# Exploring a minibinder against a C40 family peptidase

The target is a C40 family peptidase from Bacteroidota, possibly a single domain of it.

Target sequence: MNKDKPETTVTGNTLEEKLGITSKEIKQSKLYSFIDEWYGAPYKYGGCLKSGVDCSCFTDLLYESVYDRKTARSSGDIFKECDKISNENLKEGDLVFFITNGKSISHVGIYLKNDKFVHASSSKGVIISDLKEAYYKKTFYSAGRLKHTS

Starting binder sequence: DEEDEEYEKEYFKRKKAAKELRKLLRKRLGSKLTKDDLEILDHLLDDFANTPFKSDDDDQDADAFLSFMSSLLDSDDEELYEEMKELWKKYLQ

The predicted pose of the binder on its target:
Amino acid sequence: MNKDKPETTVTGNTLEEKLGITSKEIKQSKLYSFIDEWYGAPYKYGGCLKSGVDCSCFTDLLYESVYDRKTARSSGDIFKECDKISNENLKEGDLVFFITNGKSISHVGIYLKNDKFVHASSSKGVIISDLKEAYYKKTFYSAGRLKHTS
Amino acid sequence: DEEDEEYEKEYFKRKKAAKELRKLLRKRLGSKLTKDDLEILDHLLDDFANTPFKSDDDDQDADAFLSFMSSLLDSDDEELYEEMKELWKKYLQ
Repeated sequence: MNKDKPETTVTGNTLEEKLGITSKEIKQSKLYSFIDEWYGAPYKYGGCLKSGVDCSCFTDLLYESVYDRKTARSSGDIFKECDKISNENLKEGDLVFFITNGKSISHVGIYLKNDKFVHASSSKGVIISDLKEAYYKKTFYSAGRLKHTS
Repeated sequence: DEEDEEYEKEYFKRKKAAKELRKLLRKRLGSKLTKDDLEILDHLLDDFANTPFKSDDDDQDADAFLSFMSSLLDSDDEELYEEMKELWKKYLQ
């Protein structure tokens, strides 16, 4: 009968703790509500579903839902749609890009605050990570702000 | 279909290669690997396993990735690098 009952599922408080925000603030924000809904979704290369999503499709889905904008499908092409910005000028919704393969931009996330960003991690699914973590610090390529369609 | 079966075969080869690369790196660098190095290693190998590499030149792809990983771990061990290249050839070519 009942088979989709995860005993150890994080029940939504992880977002509050990671960002230092309240449940009320989450419900009042399109962005945080979207992140809360998607949190823990598994990673899948080429995926665009809650059952499996990759980093660039997660970014595109978030942007469409929260900002009413679409992005390119790949992290490299998304970067081509951005103005490059310095880390000091990062704002909520800006994009952070990484090279994880030694060749080209291969990962992207959405900046939130206090060095935190949300992304579909290949190892952990949709999570909030910190730009100061050793891996993300060493693989960081650039921050970007999606250009306005002029 | 046939594309899905080939993708899955490549995926399993990558997972096997990642497992063997992890074993090799821990054996050769174990006493040198910090907590941060282990975090970096875990992320790189998970990403490698979950993201197929496709290019016209597999040897250049191997050199790019293995050189990148060695750089992130601050390793200049030439014998280790050649062993990693042999693992790459054995499991991925």

All structures here are computed, and every verdict on binding is a prediction drawn from those models rather than a measurement.

## 1. I40F

Ile40, in the binder's helix 2, rests against target Ala134, Tyr135 and Lys138. What does phenylalanine do there?

Prediction: The candidate is predicted to bind much worse than the starting design, which remains the running best. Phe40 keeps Tyr135 and Lys138 but loses Ala134. Binder Asp36 also leaves Ala134, Glu39 leaves target Glu133, and Phe68 leaves target Thr139. The ring may be too bulky to sit snugly against this target helix.

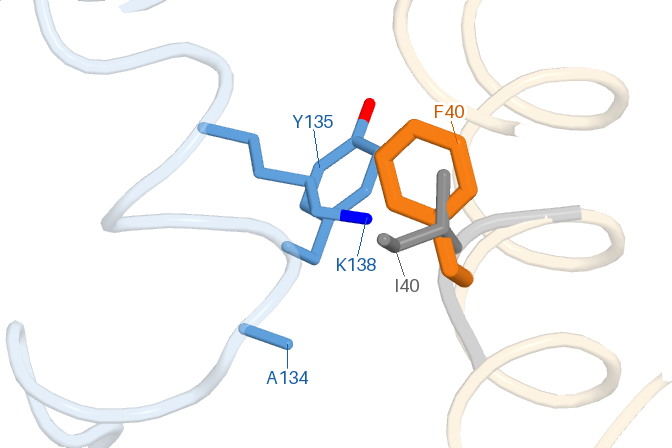
I40F beside target Ala134, Tyr135 and Lys138, with the old side chain gray, the new one orange and target residues blue. These views use one predicted model apiece and draw its polar contacts as dashes; some don't hold up in repeat predictions, and the text doesn't count them.

## 2. D36K

Binder Asp36, also in helix 2, touches target Ala134. How does reversing its charge affect the interface?

Prediction: The modelled interaction gets weaker, and the swap is dropped. Lys36 still touches Ala134, so the contacts do not explain the decline.

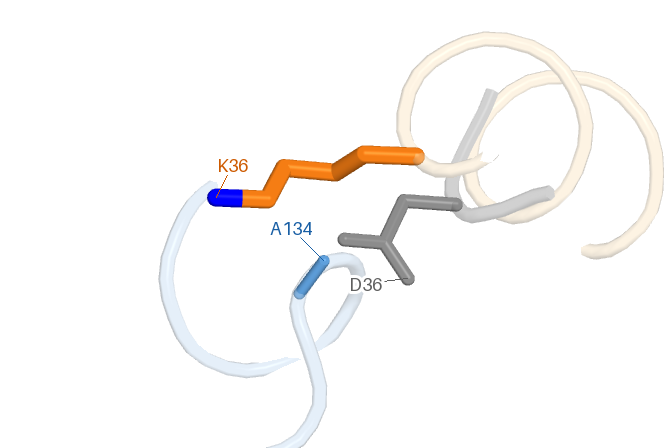
D36K near target Ala134.

## 3. L72R

Leu72, in binder helix 3, lies against target Lys138 and hydrogen-bonds to it through the backbone. How does arginine compare?

Prediction: Predicted binding is sharply reduced, so leucine stays. Arg72 touches Lys138 and hydrogen-bonds to its backbone, while binder Phe68 loses target Thr139. Placing a positive charge beside the lysine probably costs more than that bond returns.

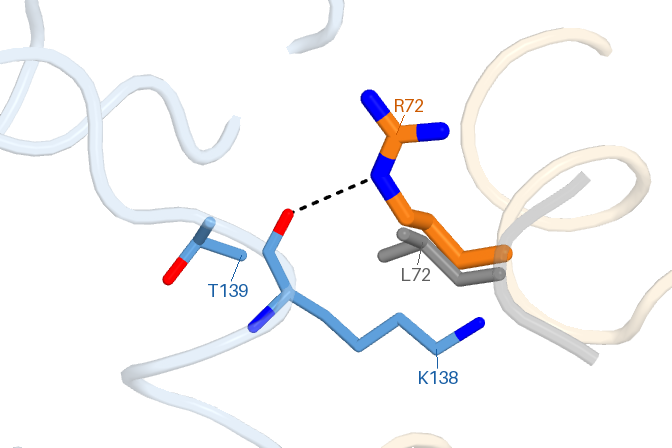
L72R with target Lys138 and Thr139.

## 4. L72Q

What if binder Leu72 meets target Lys138 as glutamine, polar but uncharged?

Prediction: This candidate is predicted to bind worse than the running best and is set aside, though the drop is smaller than with arginine. Gln72 retains the Lys138 contact and backbone hydrogen bond, and binder Phe68 again loses target Thr139. An amide likely suits the lysine's hydrocarbon stem less well than leucine does.

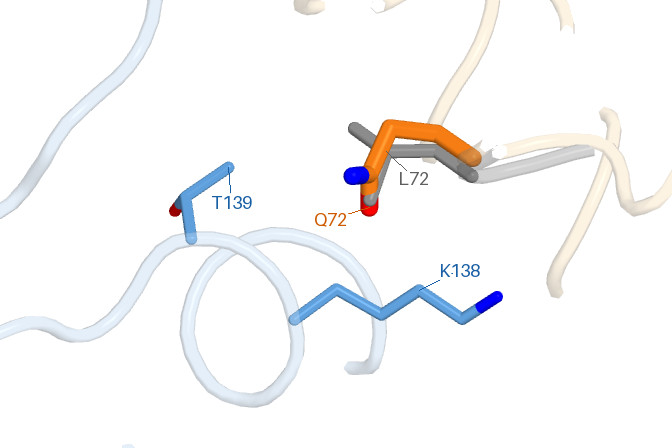
L72Q with target Lys138 and Thr139.

## 5. L72M

How does flexible, nonpolar methionine fare in place of binder Leu72, against target Lys138?

Prediction: Predicted binding is essentially unchanged, and Leu72 is retained. Met72 keeps the same Lys138 interactions and reaches target Thr139, which binder Phe68 gives up. Together, these swaps suggest that position 72 favors a hydrophobic side chain.

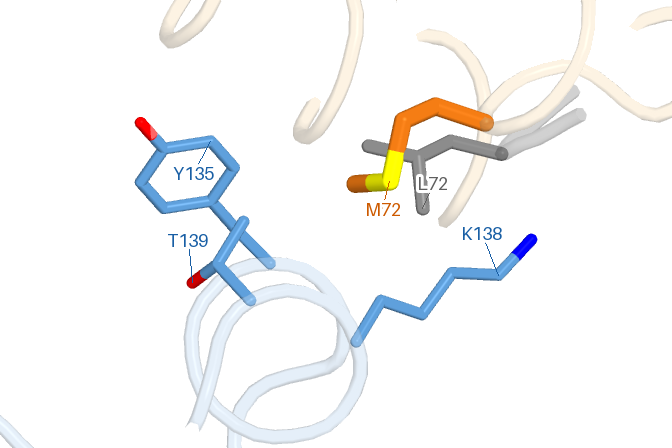
L72M among target Tyr135, Lys138 and Thr139.

## 6. A64L

Ala64, in binder helix 3, touches target Lys103. What comes of enlarging it to leucine?

Prediction: The modelled interaction stays about level, and the swap is not kept. Leu64 touches the same lysine, so the extra hydrocarbon seems to add little. Binder Phe68 loses target Thr139 here too, suggesting that this contact is dispensable.

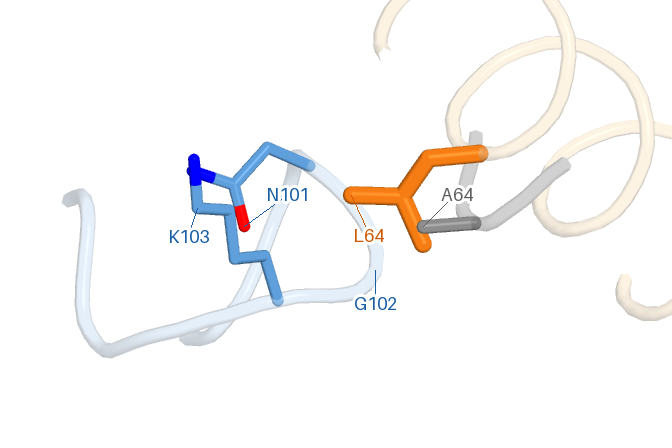
A64L beside target Asn101, Gly102 and Lys103.

## 7. F68E

Phe68, in binder helix 3, covers target Thr100, Gly102 and Thr139. What happens with glutamate instead?

Prediction: The modelled interaction gets far weaker, so phenylalanine stays. Glu68 loses those partners and touches only target Asn101. A charged, flexible side chain probably cannot replace the broad nonpolar surface that the ring lays against this loop.

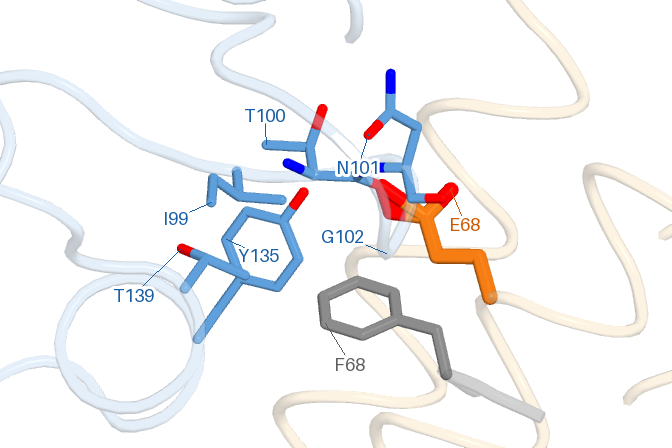
F68E with target Ile99, Thr100, Asn101, Gly102, Tyr135 and Thr139.

## 8. F53Y

Phe53, in a binder loop, has no consistent contact with the target. What follows from adding a hydroxyl to its ring?

Prediction: Predicted binding is about the same, and the running best stands. Tyr53 finds no lasting partner either, which likely explains the indifference.

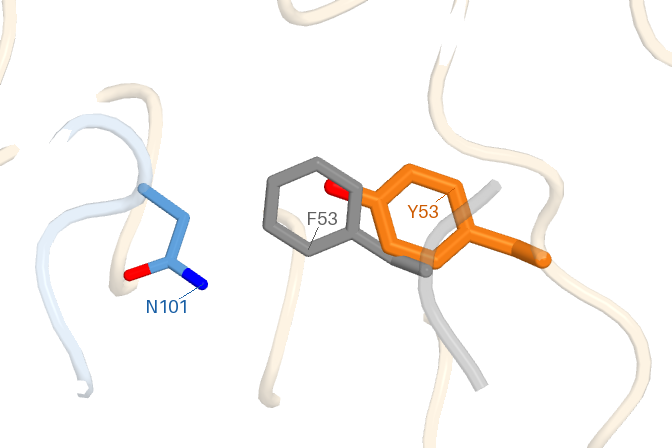
F53Y with target Asn101.

## 9. D74E

Asp74, in a binder loop, only grazes target Lys138. What does the longer glutamate do?

Prediction: The candidate is predicted to bind about as well as the running best and is not adopted. Glu74 forms a salt bridge with Lys138, while binder Phe68 loses target Thr139. If the bridge is exposed to water, it may contribute little net energy.

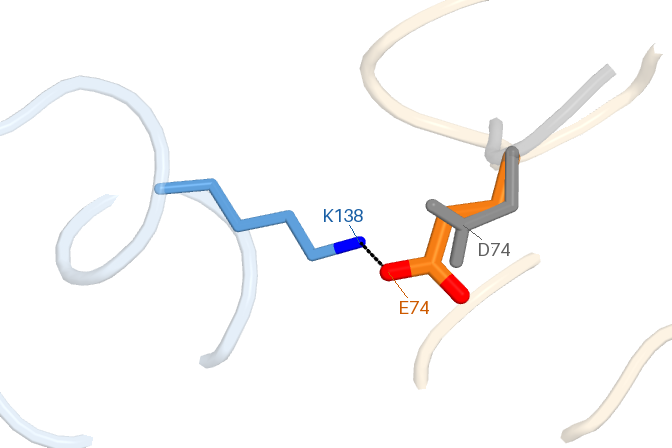
D74E beside target Lys138.

## 10. D47M

Asp47, in binder helix 2, hydrogen-bonds to target Thr100 and Ser122. How does methionine perform between them?

Prediction: Predicted binding is reduced, and aspartate is kept. Met47 leans on Thr100 but makes neither hydrogen bond. Binder Tyr7 gains a contact with target Lys44, apparently too little to compensate. These hydroxyl-bearing target residues seem to need a polar partner.

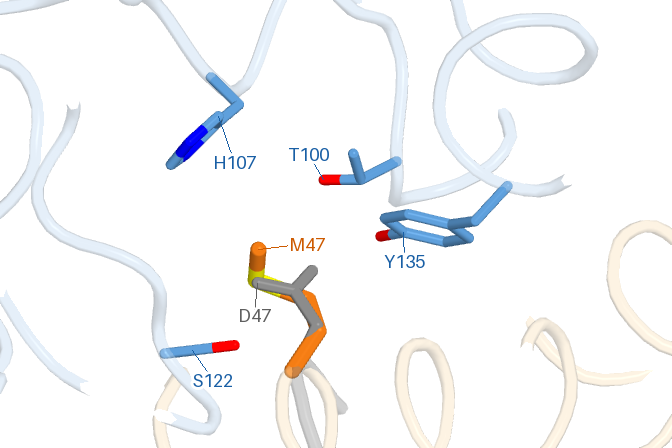
D47M among target Thr100, His107, Ser122 and Tyr135.

## 11. F53L

Binder Phe53 lacks a regular target partner. What changes when leucine replaces its ring?

Prediction: The modelled interaction holds roughly steady, and the swap is left behind. Leu53 also stays clear of the target. As with tyrosine, this position appears to matter little to the interface.

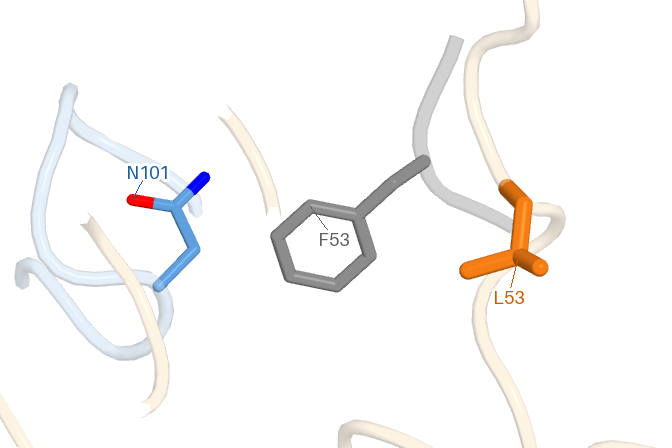
F53L with target Asn101.

## 12. E39T

Glu39, in binder helix 2, sits close to the similarly charged target Glu133. What is the effect of neutral threonine?

Prediction: Predicted binding shows no real change, so Glu39 remains. Thr39 merely brushes Glu133. The pairing of negative charges is gone, but any repulsion was probably mild.

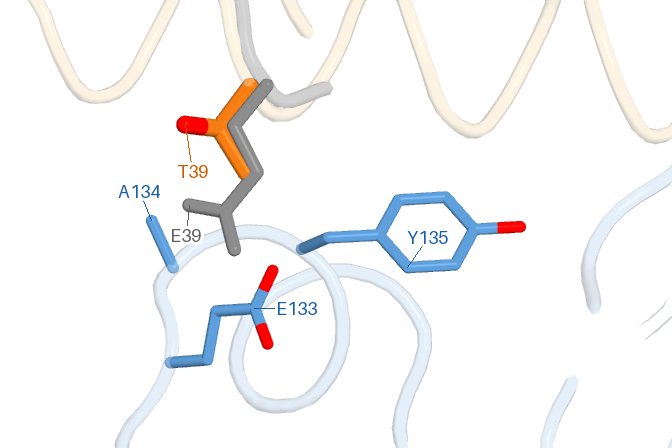
E39T near target Glu133, Ala134 and Tyr135.

## 13. F65L

Phe65, in binder helix 3, makes only glancing contact with target Thr100 and Asn101. How does leucine do here?

Prediction: The candidate is predicted to bind worse and is discarded. Leu65 has no persistent target contact. So faint a loss hardly explains the result; the ring may also help support the binder's own fold.

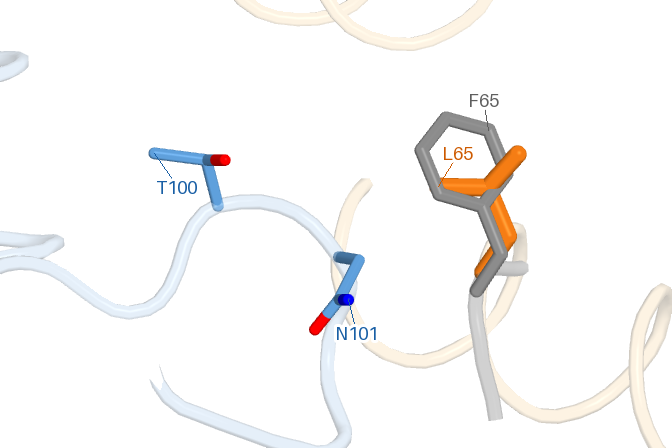
F65L near target Thr100 and Asn101.

## 14. H43E

His43, in binder helix 2, rests against target Tyr135 and Tyr136. What results from swapping it for glutamate?

Prediction: Predicted binding is improved, and this candidate becomes the running best. Glu43 gives up Tyr136 but keeps Tyr135, hydrogen-bonds to target Ser123 and forms a salt bridge with target Lys124. Binder Leu44 gains target Thr100, while Phe68 loses Thr139. The gain plausibly comes from a carboxylate that suits both the serine's hydroxyl and the lysine's charge.

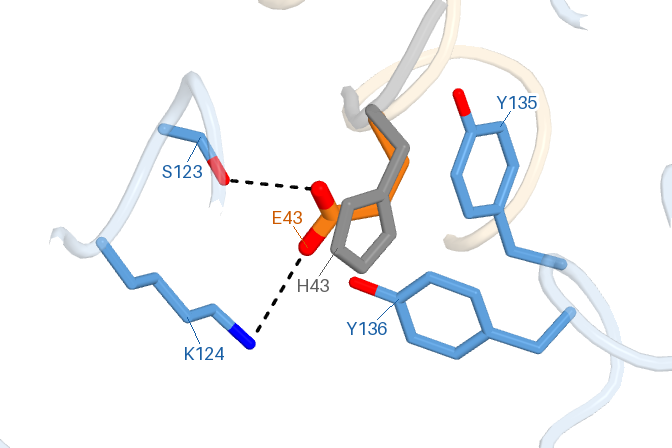
H43E with target Ser123, Lys124, Tyr135 and Tyr136.

## 15. A64D

With H43E in place, binder Ala64 still touches target Lys103. What does aspartate do at this spot?

Prediction: The modelled interaction gets stronger, and the swap joins the running best. Asp64 lies against Lys103 without a salt bridge of its own, so the contacts alone do not explain the gain. Since leucine made little difference in the starting design, attraction to the lysine's positive charge is a likelier cause than added size.

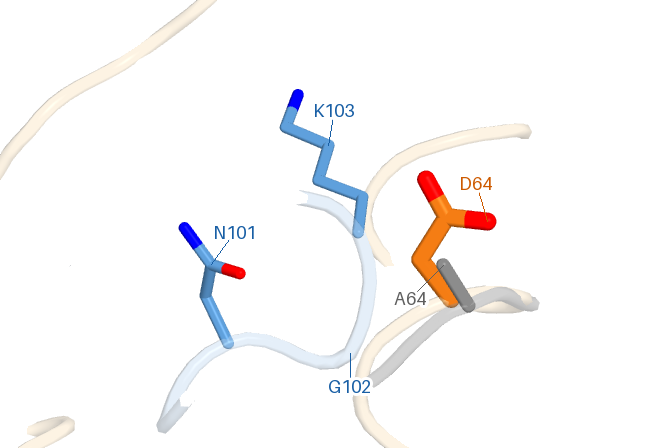
A64D beside target Asn101, Gly102 and Lys103.

## The resulting design

The best design overall carries H43E/A64D. It is predicted to bind better than the starting design, and its interface is modelled with confidence.

Final binder sequence: DEEDEEYEKEYFKRKKAAKELRKLLRKRLGSKLTKDDLEILDELLDDFANTPFKSDDDDQDADDFLSFMSSLLDSDDEELYEEMKELWKKYLQ

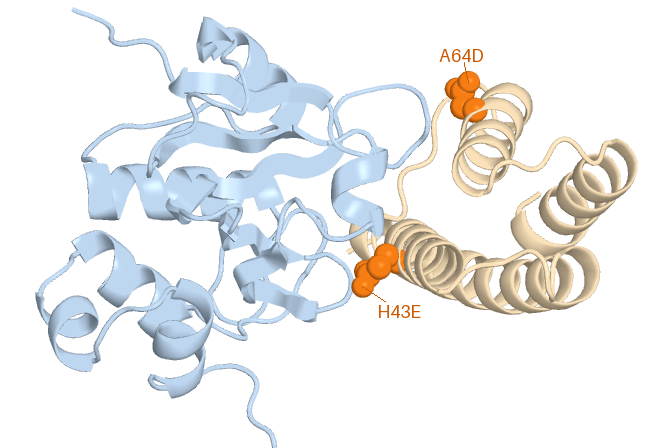
The whole final complex, with the target pale blue, the binder pale orange and the side chains that differ from the start as orange spheres.

## What does this target want from a binder?

The predictions favor acidic and hydrophobic side chains at distinct spots on binder helices 2 and 3. Glu43 pairs with target Ser123 and Lys124, Asp47 hydrogen-bonds to Thr100 and Ser122, and Asp64 sits by Lys103, which the untested binder Asp61 also engages. Aspartate is preferred to lysine at binder position 36.

On the hydrophobic side, the models favor compact Ile40 against target Ala134 and Lys138, Phe68 over the Ile99–Gly102 loop, Phe65 beside Asn101, and leucine or methionine at position 72 against Lys138.

They advise against a bulky ring at binder position 40, a nonpolar replacement for Asp47, leucine at 65, glutamate at 68, and polar or especially positive side chains at 72. The swaps tried at 39, 53 and 74 leave predicted binding about the same, even when they remove a like-charge pair or add a salt bridge.